# Fitting a minibinder to a DUF7674 domain

How does a small protein cover a greasy surface while also satisfying the charged and polar groups around it? That was the problem posed by this site on a DUF7674 domain-containing protein from Bacteroidota. Its helices presented aromatic and aliphatic side chains alongside arginine, lysine and glutamate, which give up their water only at a cost.

The target sequence was: MPGLLPQSAGVSNWRRKAIEALPEEKEFFEQPDTTPYQVFFELLPATIKAHRQNNTERLKKYYQFAEWCFRQTQQELWNAAGVAFYEHLADHEVTFAAMPVWIGPTLYAEIRELLRVRLDGKKMELLDEWYGYNKKK

The starting binder, 86 residues long, was: MEELKKNIKDIAALAVIAHPRYEERLTEAAERFLKALEKAETGEEVKKAFEKFLREAKAITGEDFSDLYIVMLEMIELYEERKRAQ

Co-folded model of the target and the binder:
């Protein structure tokens, strides 16, 4: 590590990415005690709103930020994306119905068990069919 | 176009499983929708077919399907965007 990176003295990388996705919450996201879980507590309602407004520009940013977090090695980031965002896509018809457009098959396989906790068997079977998971044989 | 049709079929199926009390009538409406969808060649034709299905579903169930309508519009917009980028 080049020892005196400005990031360690200022806004962290995940905070900058969160602000880029949801700039309305910049002051909240810059607070030192704001956690990635609190970011997703703001991002999930914003995502639902963006779906209902058909705002695909915002949706691209929100889903990209969530997946970026999920891919990080830091447990707090990938766990927050999982339990505070992906798991709850199942709670709302608009996000559930939109999953085939925004959640790719590799990501589906990784979040499937989070979704199973929230969904009844018929909805889980429908998702598995949409993604071709385990080829119903 | 085939990916769009698949996604629209999937959300029509969601409407049916969400209302098991009305399954027989909703399945009949879905079958009419699928025949219309098979013939559709444009995003506008897909939209018209799905709108008809949702009107029939509303008449059957008494409920609005606004979330599914919104997702359908989303799917069509992304399909058209990809076409323009080619």
């Amino acid at each position: 590590m080049p020892g005196l990176l400005p990031q360690s003295a200022g806004v962290s990388n995940w905070r900058r990415k969160a602000i880029e996705a949801l700039p309305e919450e910049k002051e909240f996201f810059e607070q030192p005690d704001t956690t990635p879980y609190q970011v997703f507590f703001e991002l999930l309602p914003a995502t639902i709103k963006a779906h209902r407004q058909n705002n695909t520009e915002r949706l691209k940013k929100y889903y990209q930020f969530a997946e970026w977090c999920f891919r990080q090695t830091q447990q707090e980031l990938w766990n927050a994306a999982g339990v505070a965002f992906y798991e709850h896509l199942a709670d709302h018809e608009v996000t559930f119905a939109a999953m085939p457009v925004w959640i790719g098959p590799t990501l589906y396989a990784e979040i499937r068990e989070l979704l199973r906790v929230r969904l009844d068997g018929k909805k889980m079977e429908l998702l598995d069919e949409w993604y071709g998971y385990n080829k119903k044989k | 176009m085939e990916e769009l049709k698949k996604n629209i079929k999937d959300i029509a199926a969601l409407a049916v499983i969400a209302h098991p009390r009305y399954e027989e009538r909703l399945t009949e409406a879905a079958e009419r929708f699928l025949k219309a969808l098979e013939k559709a060649e444009t995003g506008e034709e897909v939209k018209k077919a799905f709108e008809k299905f949702l009107r029939e579903a509303k008449a059957i169930t008494g409920e609005d399907f606004s979330d599914l309508y919104i997702v359908m519009l989303e799917m069509i917009e992304l399909y058209e965007e990809r076409k323009r980028a080619q």

The binder faced the target with helices 1 and 4, and each candidate was made from, and compared with, the best design so far, which we will call the working design. All structures and binding effects here were computed, and experiments would be needed to confirm them.

## 1. E74P

E74P made predicted binding far weaker. In binder helix 4, E74 had hydrogen-bonded to the target's H51 and W102 and rested against its L59. With proline there, no reliable bound arrangement emerged. Proline cannot make those hydrogen bonds and also tends to distort a helix, so either effect could have been responsible. The start remained the working design.

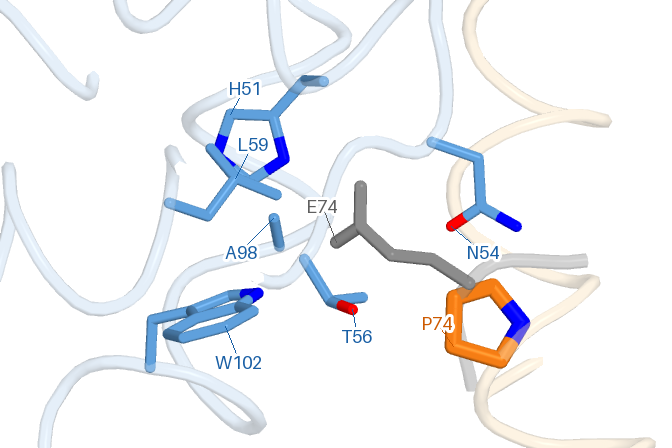
E74P is shown near target H51, L59 and W102, with the old side chain gray, the new one orange and target residues blue. In every panel, a dashed line is a polar contact in that particular model; some don't hold up in repeat predictions, and the text doesn't count them.

## 2. D10R/I11W/I70E

What was modeled in this case was D10R/I11W/I70E, and it appeared to impair binding severely. In helix 1, binder D10 had touched target W130 and binder I11 had touched target A97, while I70 in helix 4 lay against target R52. The candidate could not be placed with confidence and was dropped. A charge reversal, a bulky ring and a new acid arrived together, so we cannot divide the blame.

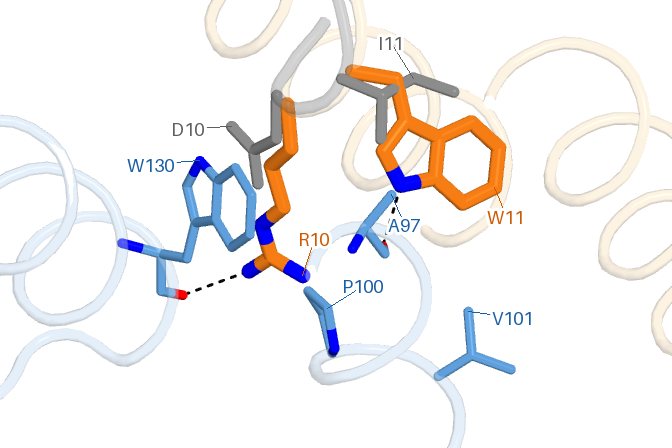
D10R and I11W are shown with target A97, P100, V101 and W130.

## 3. D67N/L68K/I70N

D67N/L68K/I70N was worth a look, because it greatly impaired predicted binding. In binder helix 4, D67 had formed a salt bridge with target R52, while L68 and I70 lay against the target's E93 and R52, respectively. No dependable complex emerged afterward. Neutralizing the acid and replacing nonpolar neighbors could each have hurt, and none of these substitutions was kept.

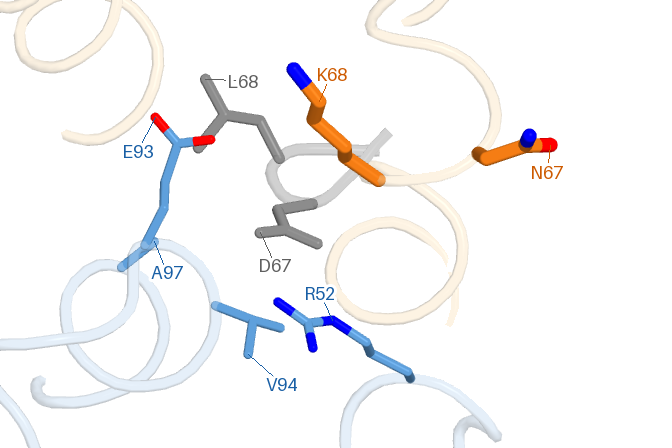
D67N and L68K are laid onto the earlier design's pose, beside target R52, E93, V94 and A97.

## 4. K6W/M75Y

K6W/M75Y made binding weaker in the prediction. In helix 1, binder K6 had hydrogen-bonded to the backbone of target W130, whereas tryptophan leaned on target E129. In helix 4, Y75 kept methionine's contact with target V101 and added a hydrogen bond to the backbone of target A97.

Elsewhere, binder D10 reached target L126 but neared the like charge of target E129. Binder I11 lost target A97, and binder L78 lost target T56 and W102. Perhaps the larger rings shifted how the helices sat. The pair was discarded.

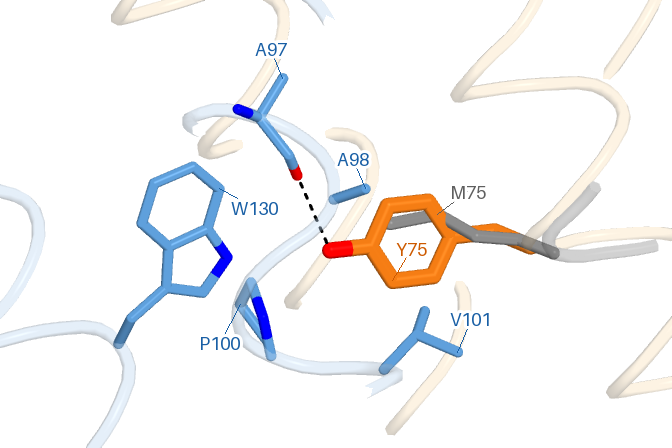
M75Y is shown among target A97, A98, P100, V101 and W130.

## 5. E74F

Here the modeled substitution was E74F, and it appeared to weaken binding drastically. The glutamate's hydrogen bonds to target H51 and W102 were beyond a phenyl ring, and the binder found no convincing placement. Phenylalanine suits a helix much better than proline does, which suggested that side-chain polarity or size mattered here too. E74 stayed.

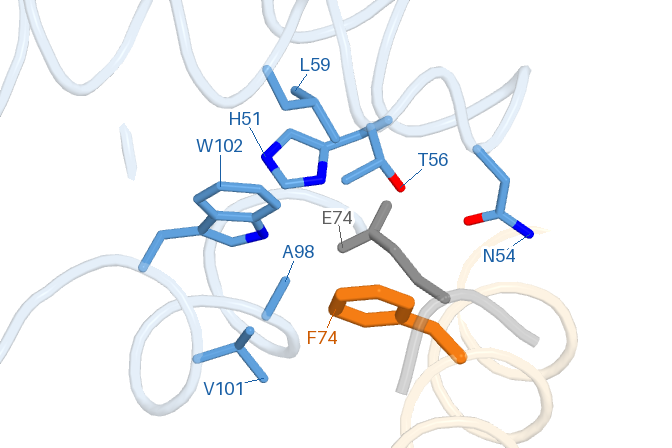
E74F is shown beside target H51, N54, L59 and W102.

## 6. D67L

D67L deserved a look, because it sharply reduced predicted binding. Binder D67 had touched target E93 and V94, sitting close to the former's negative charge while pairing with target R52. Leucine removed both the repulsion and the attraction, and no trustworthy complex resulted. The salt bridge probably outweighed the unfavorable neighbor, and the aspartate was retained.

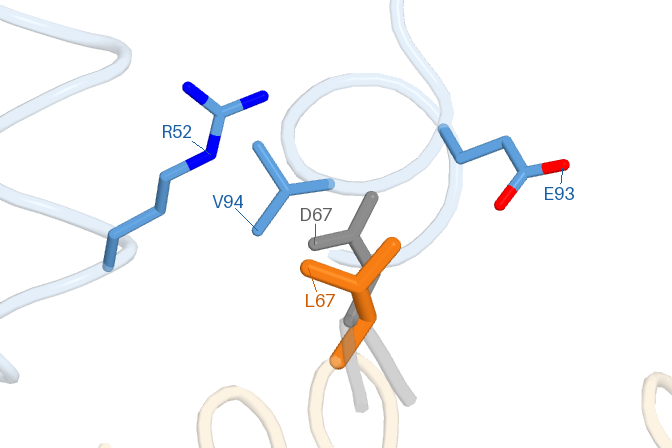
D67L is shown with target R52, E93 and V94.

## 7. I11L/E74Q

I11L/E74Q made predicted binding stronger. Binder L11 touched target A97, as isoleucine had. Binder Q74 kept the hydrogen bond to target W102 and now also lay against that residue, although the contacts with target H51 and L59 dropped away. A neutral amide costs less to bury than a carboxylate, which might explain the gain, but leucine could also have contributed through its shape or helix preference. This candidate became the working design.

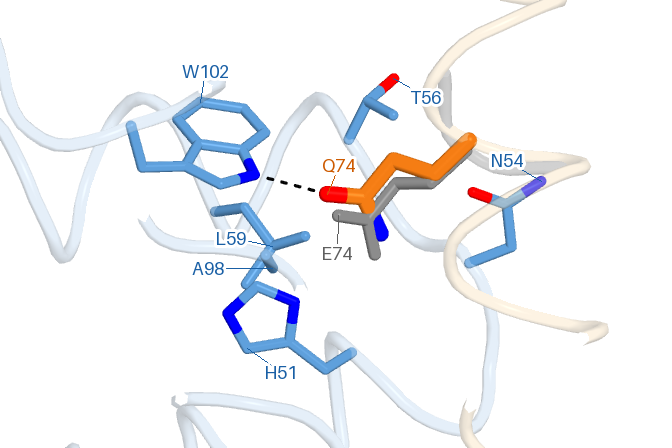
E74Q is shown among target H51, N54, L59 and W102.

## 8. E81W

What was modeled next was E81W, and it appeared to impair binding. Toward the end of helix 4, binder E81 had made a salt bridge with target K60, despite the nearby negative charge of target E57. Tryptophan found no lasting contact, so an ion pair was apparently surrendered for nothing in return. The glutamate stayed.

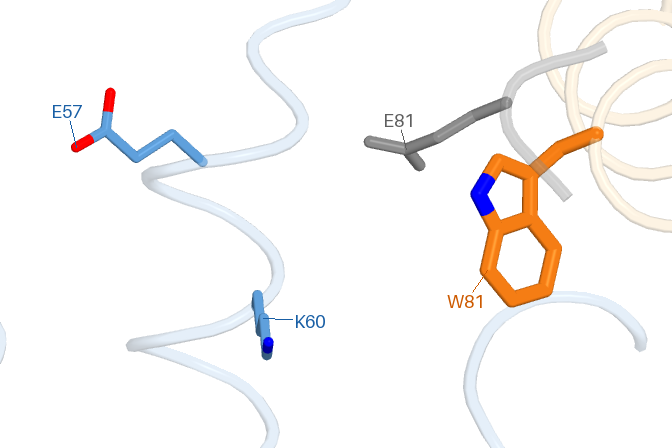
E81W is shown with target E57 and K60.

## 9. L11F/L68M/L73F

L11F/L68M/L73F merited attention, because it left predicted binding far poorer. Binder L11 and L68 had touched target A97 and E93, respectively, while L73 in helix 4 only grazed target N54. The new rings may have crowded the interface, but the candidate's placement was too uncertain to tell. All three leucines were retained.

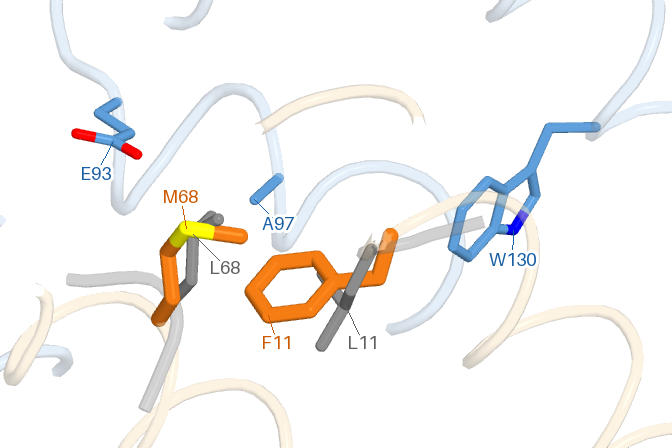
L11F and L68M are shown near target E93, A97 and W130.

## 10. I17W/I70Q/Q74I

I17W/I70Q/Q74I made computed binding much weaker. In helix 1, binder I17 had rested against target K122, K123 and L126. In helix 4, I70 had met target R52, and Q74 had hydrogen-bonded to target W102. No credible complex emerged, and the candidate was dropped. Losing the polar group at binder position 74 echoed the earlier results there, though the other substitutions could also have been responsible.

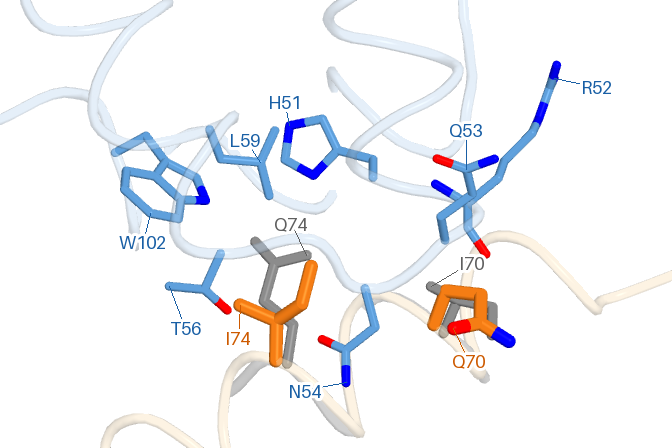
Q74I and I70Q are shown with target H51, R52, N54 and W102.

## 11. L68F/L78F

The pair modeled in this case was L68F/L78F, and it appeared to damage binding badly. Along binder helix 4, L68 had contacted target E93, and L78 had contacted target T56 and W102. The candidate had no well-defined position on the target. Both sites stayed hydrophobic, so size or shape was the likelier trouble at one or both. The working design was unchanged.

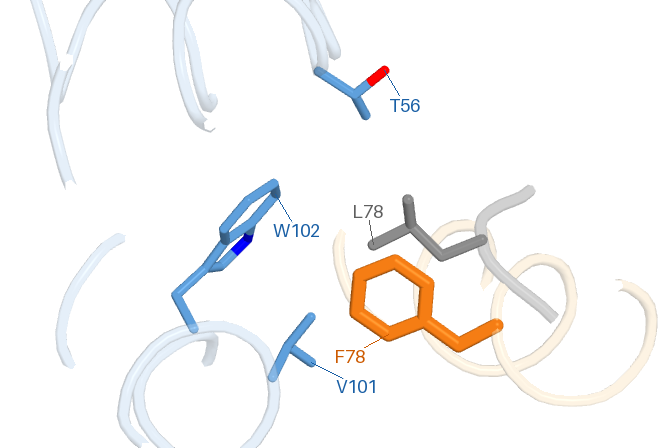
L78F is shown beside target T56, V101 and W102.

## 12. D67H

D67H was worth examining, because it greatly impaired predicted binding. Histidine still touched target E93 and V94, but the salt bridge to target R52 was gone. Binder L68 also lost target E93, and a new hydrogen bond from binder E77 to target T56 did not compensate. Every candidate lacking the charge at binder position 67 had fared very poorly, which pointed to the ion pair's importance. D67 stayed.

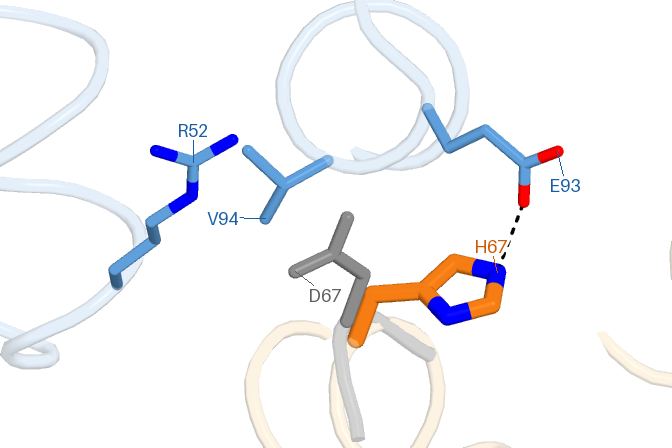
D67H is shown against target R52, E93 and V94.

## 13. L11V/I17M

L11V/I17M made binding weaker in the model. On binder helix 1, the shorter V11 scarcely reached target A97, and M17 kept target K122 and K123 but lost target L126. Binder Q74 gained a hydrogen bond to target N54. Thinner nonpolar packing plausibly outweighed that gain, though neither substitution was tested alone, and neither was kept.

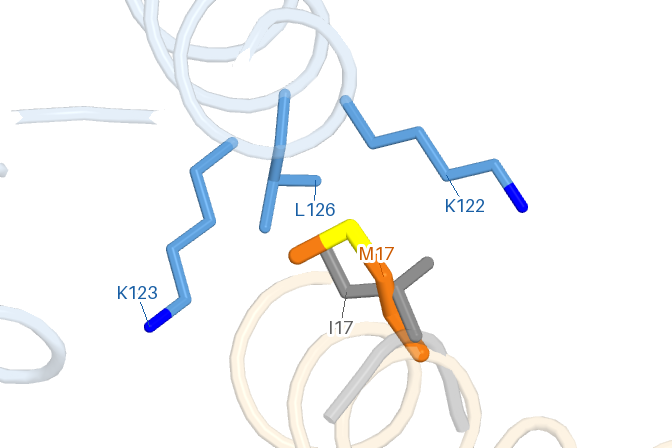
I17M is shown with target K122, K123 and L126.

## 14. L14M/Q74S

What was modeled here was L14M/Q74S, and it appeared to impair binding. In helix 1, binder M14 touched target F96, A97 and L126, just as leucine had. Binder S74 hydrogen-bonded to target N54 but lacked glutamine's contacts with target W102. Serine may have been too short to reach that ring, although a cost from the flexible methionine could not be excluded. The candidate was set aside.

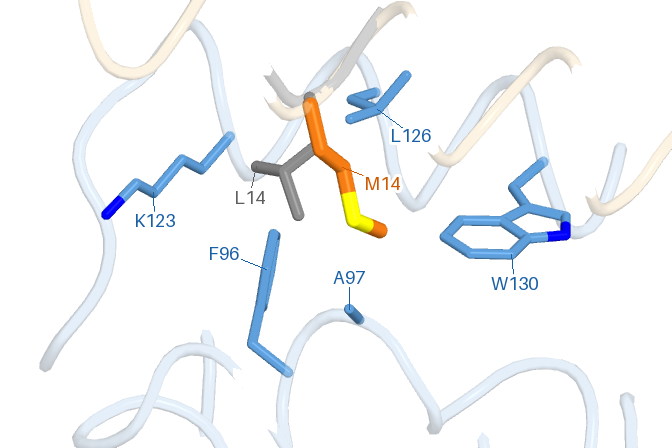
L14M is shown among target F96, A97, K123, L126 and W130.

## 15. E3Q/A18N/S66E

E3Q/A18N/S66E was worth a look, because it improved predicted binding. In helix 1, binder A18 had made no consistent contact, whereas asparagine hydrogen-bonded to target E93 and K123. Binder positions 3, in helix 1, and 66, in helix 4, had no stable target partner before or after. Meanwhile, binder Q74 gained a hydrogen bond to target N54, and binder I17 lost target K123.

An amide can both donate and accept hydrogen bonds, which made N18 a plausible contributor, but its effect was not isolated. All three substitutions entered the working design.

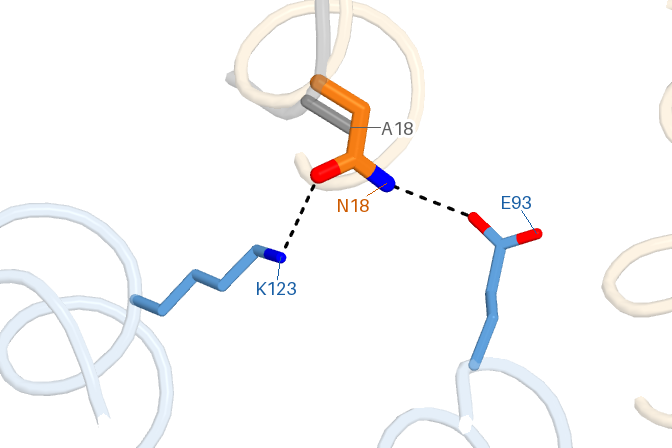
A18N is shown with target E93 and K123.

## 16. D10F

D10F made predicted binding far stronger. In helix 1, binder D10 had touched target W130 and sat near the like charge of target E129. Phenylalanine instead nestled among the target's F96, A97, P100, L126, L127 and W130. Nearby, binder K6 added packing and a hydrogen bond from its own backbone to target W130, and binder A13 met target L126.

This substitution came alone, so the credit was clear. The likely reason was that it filled a hydrophobic hollow while removing an ill-placed charge. It was carried forward.

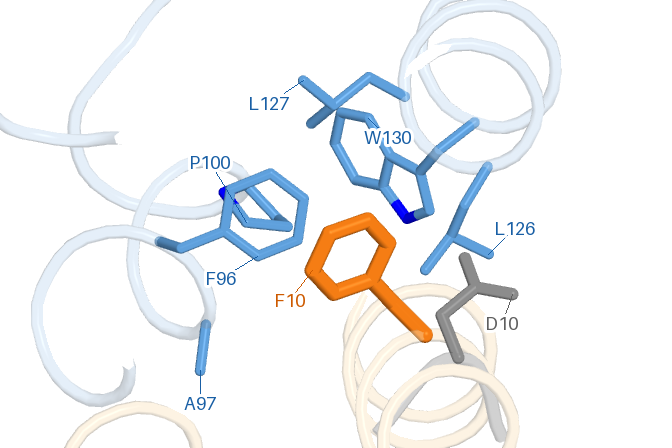
D10F is shown among target F96, A97, P100, L126, L127 and W130.

## 17. A13L

The substitution modeled in this case was A13L, and it appeared to leave binding essentially unaffected. Alanine in binder helix 1 already touched target L126, and leucine reached no further partner. The extra nonpolar bulk seemed to offer little, and the working design kept A13.

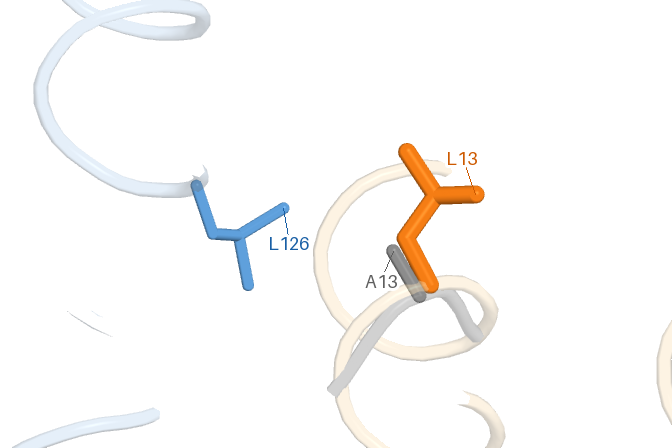
A13L is shown beside target L126.

## What the target wanted

The best design overall was candidate 16, which carried E3Q/D10F/I11L/A18N/S66E/E74Q. Its interface was modeled with confidence, and it was predicted to bind far better than the start.

Its sequence was: MEQLKKNIKFLAALAVINHPRYEERLTEAAERFLKALEKAETGEEVKKAFEKFLREAKAITGEDFEDLYIVMLQMIELYEERKRAQ

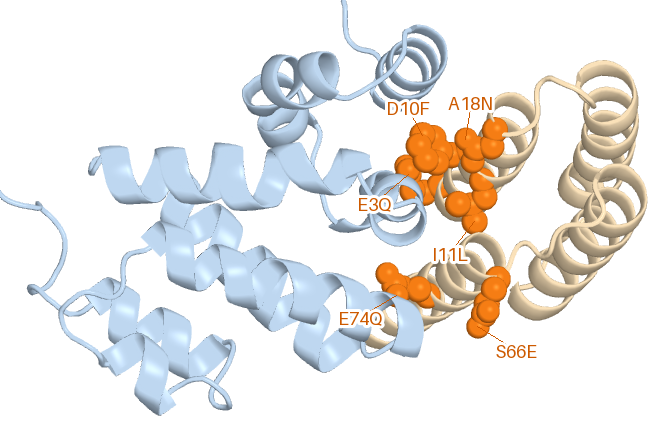
The whole final complex is shown with the target pale blue, the binder pale orange and the side chains that differ from the start as orange spheres.

On binder helix 1, the predictions favored a hydrophobic face, above all phenylalanine at position 10 against the target patch around F96, L127 and W130. Binder L11, L14 and I17 extended that face, and alanine sufficed at position 13. Polar residues flanked it, with binder K6 hydrogen-bonding to target W130 and binder N18, in the final model, to target E93.

On binder helix 4, they favored acids at positions 67 and 81, paired with the target's R52 and K60. Position 74 seemed to need a polar side chain long enough to reach target W102, and the final glutamine also hydrogen-bonded to target H51 and N54. Binder E77 added hydrogen bonds to target N54 and T56, while binder L68, I70, V71, M75 and L78 supplied the packing.

The predictions argued against giving up either salt bridge or placing proline or a nonpolar side chain at binder position 74. They also discouraged adding rings indiscriminately, although much of that evidence came from combined substitutions. They favored aromatic bulk where a hydrophobic hollow could receive it, with the surrounding polar partners kept satisfied.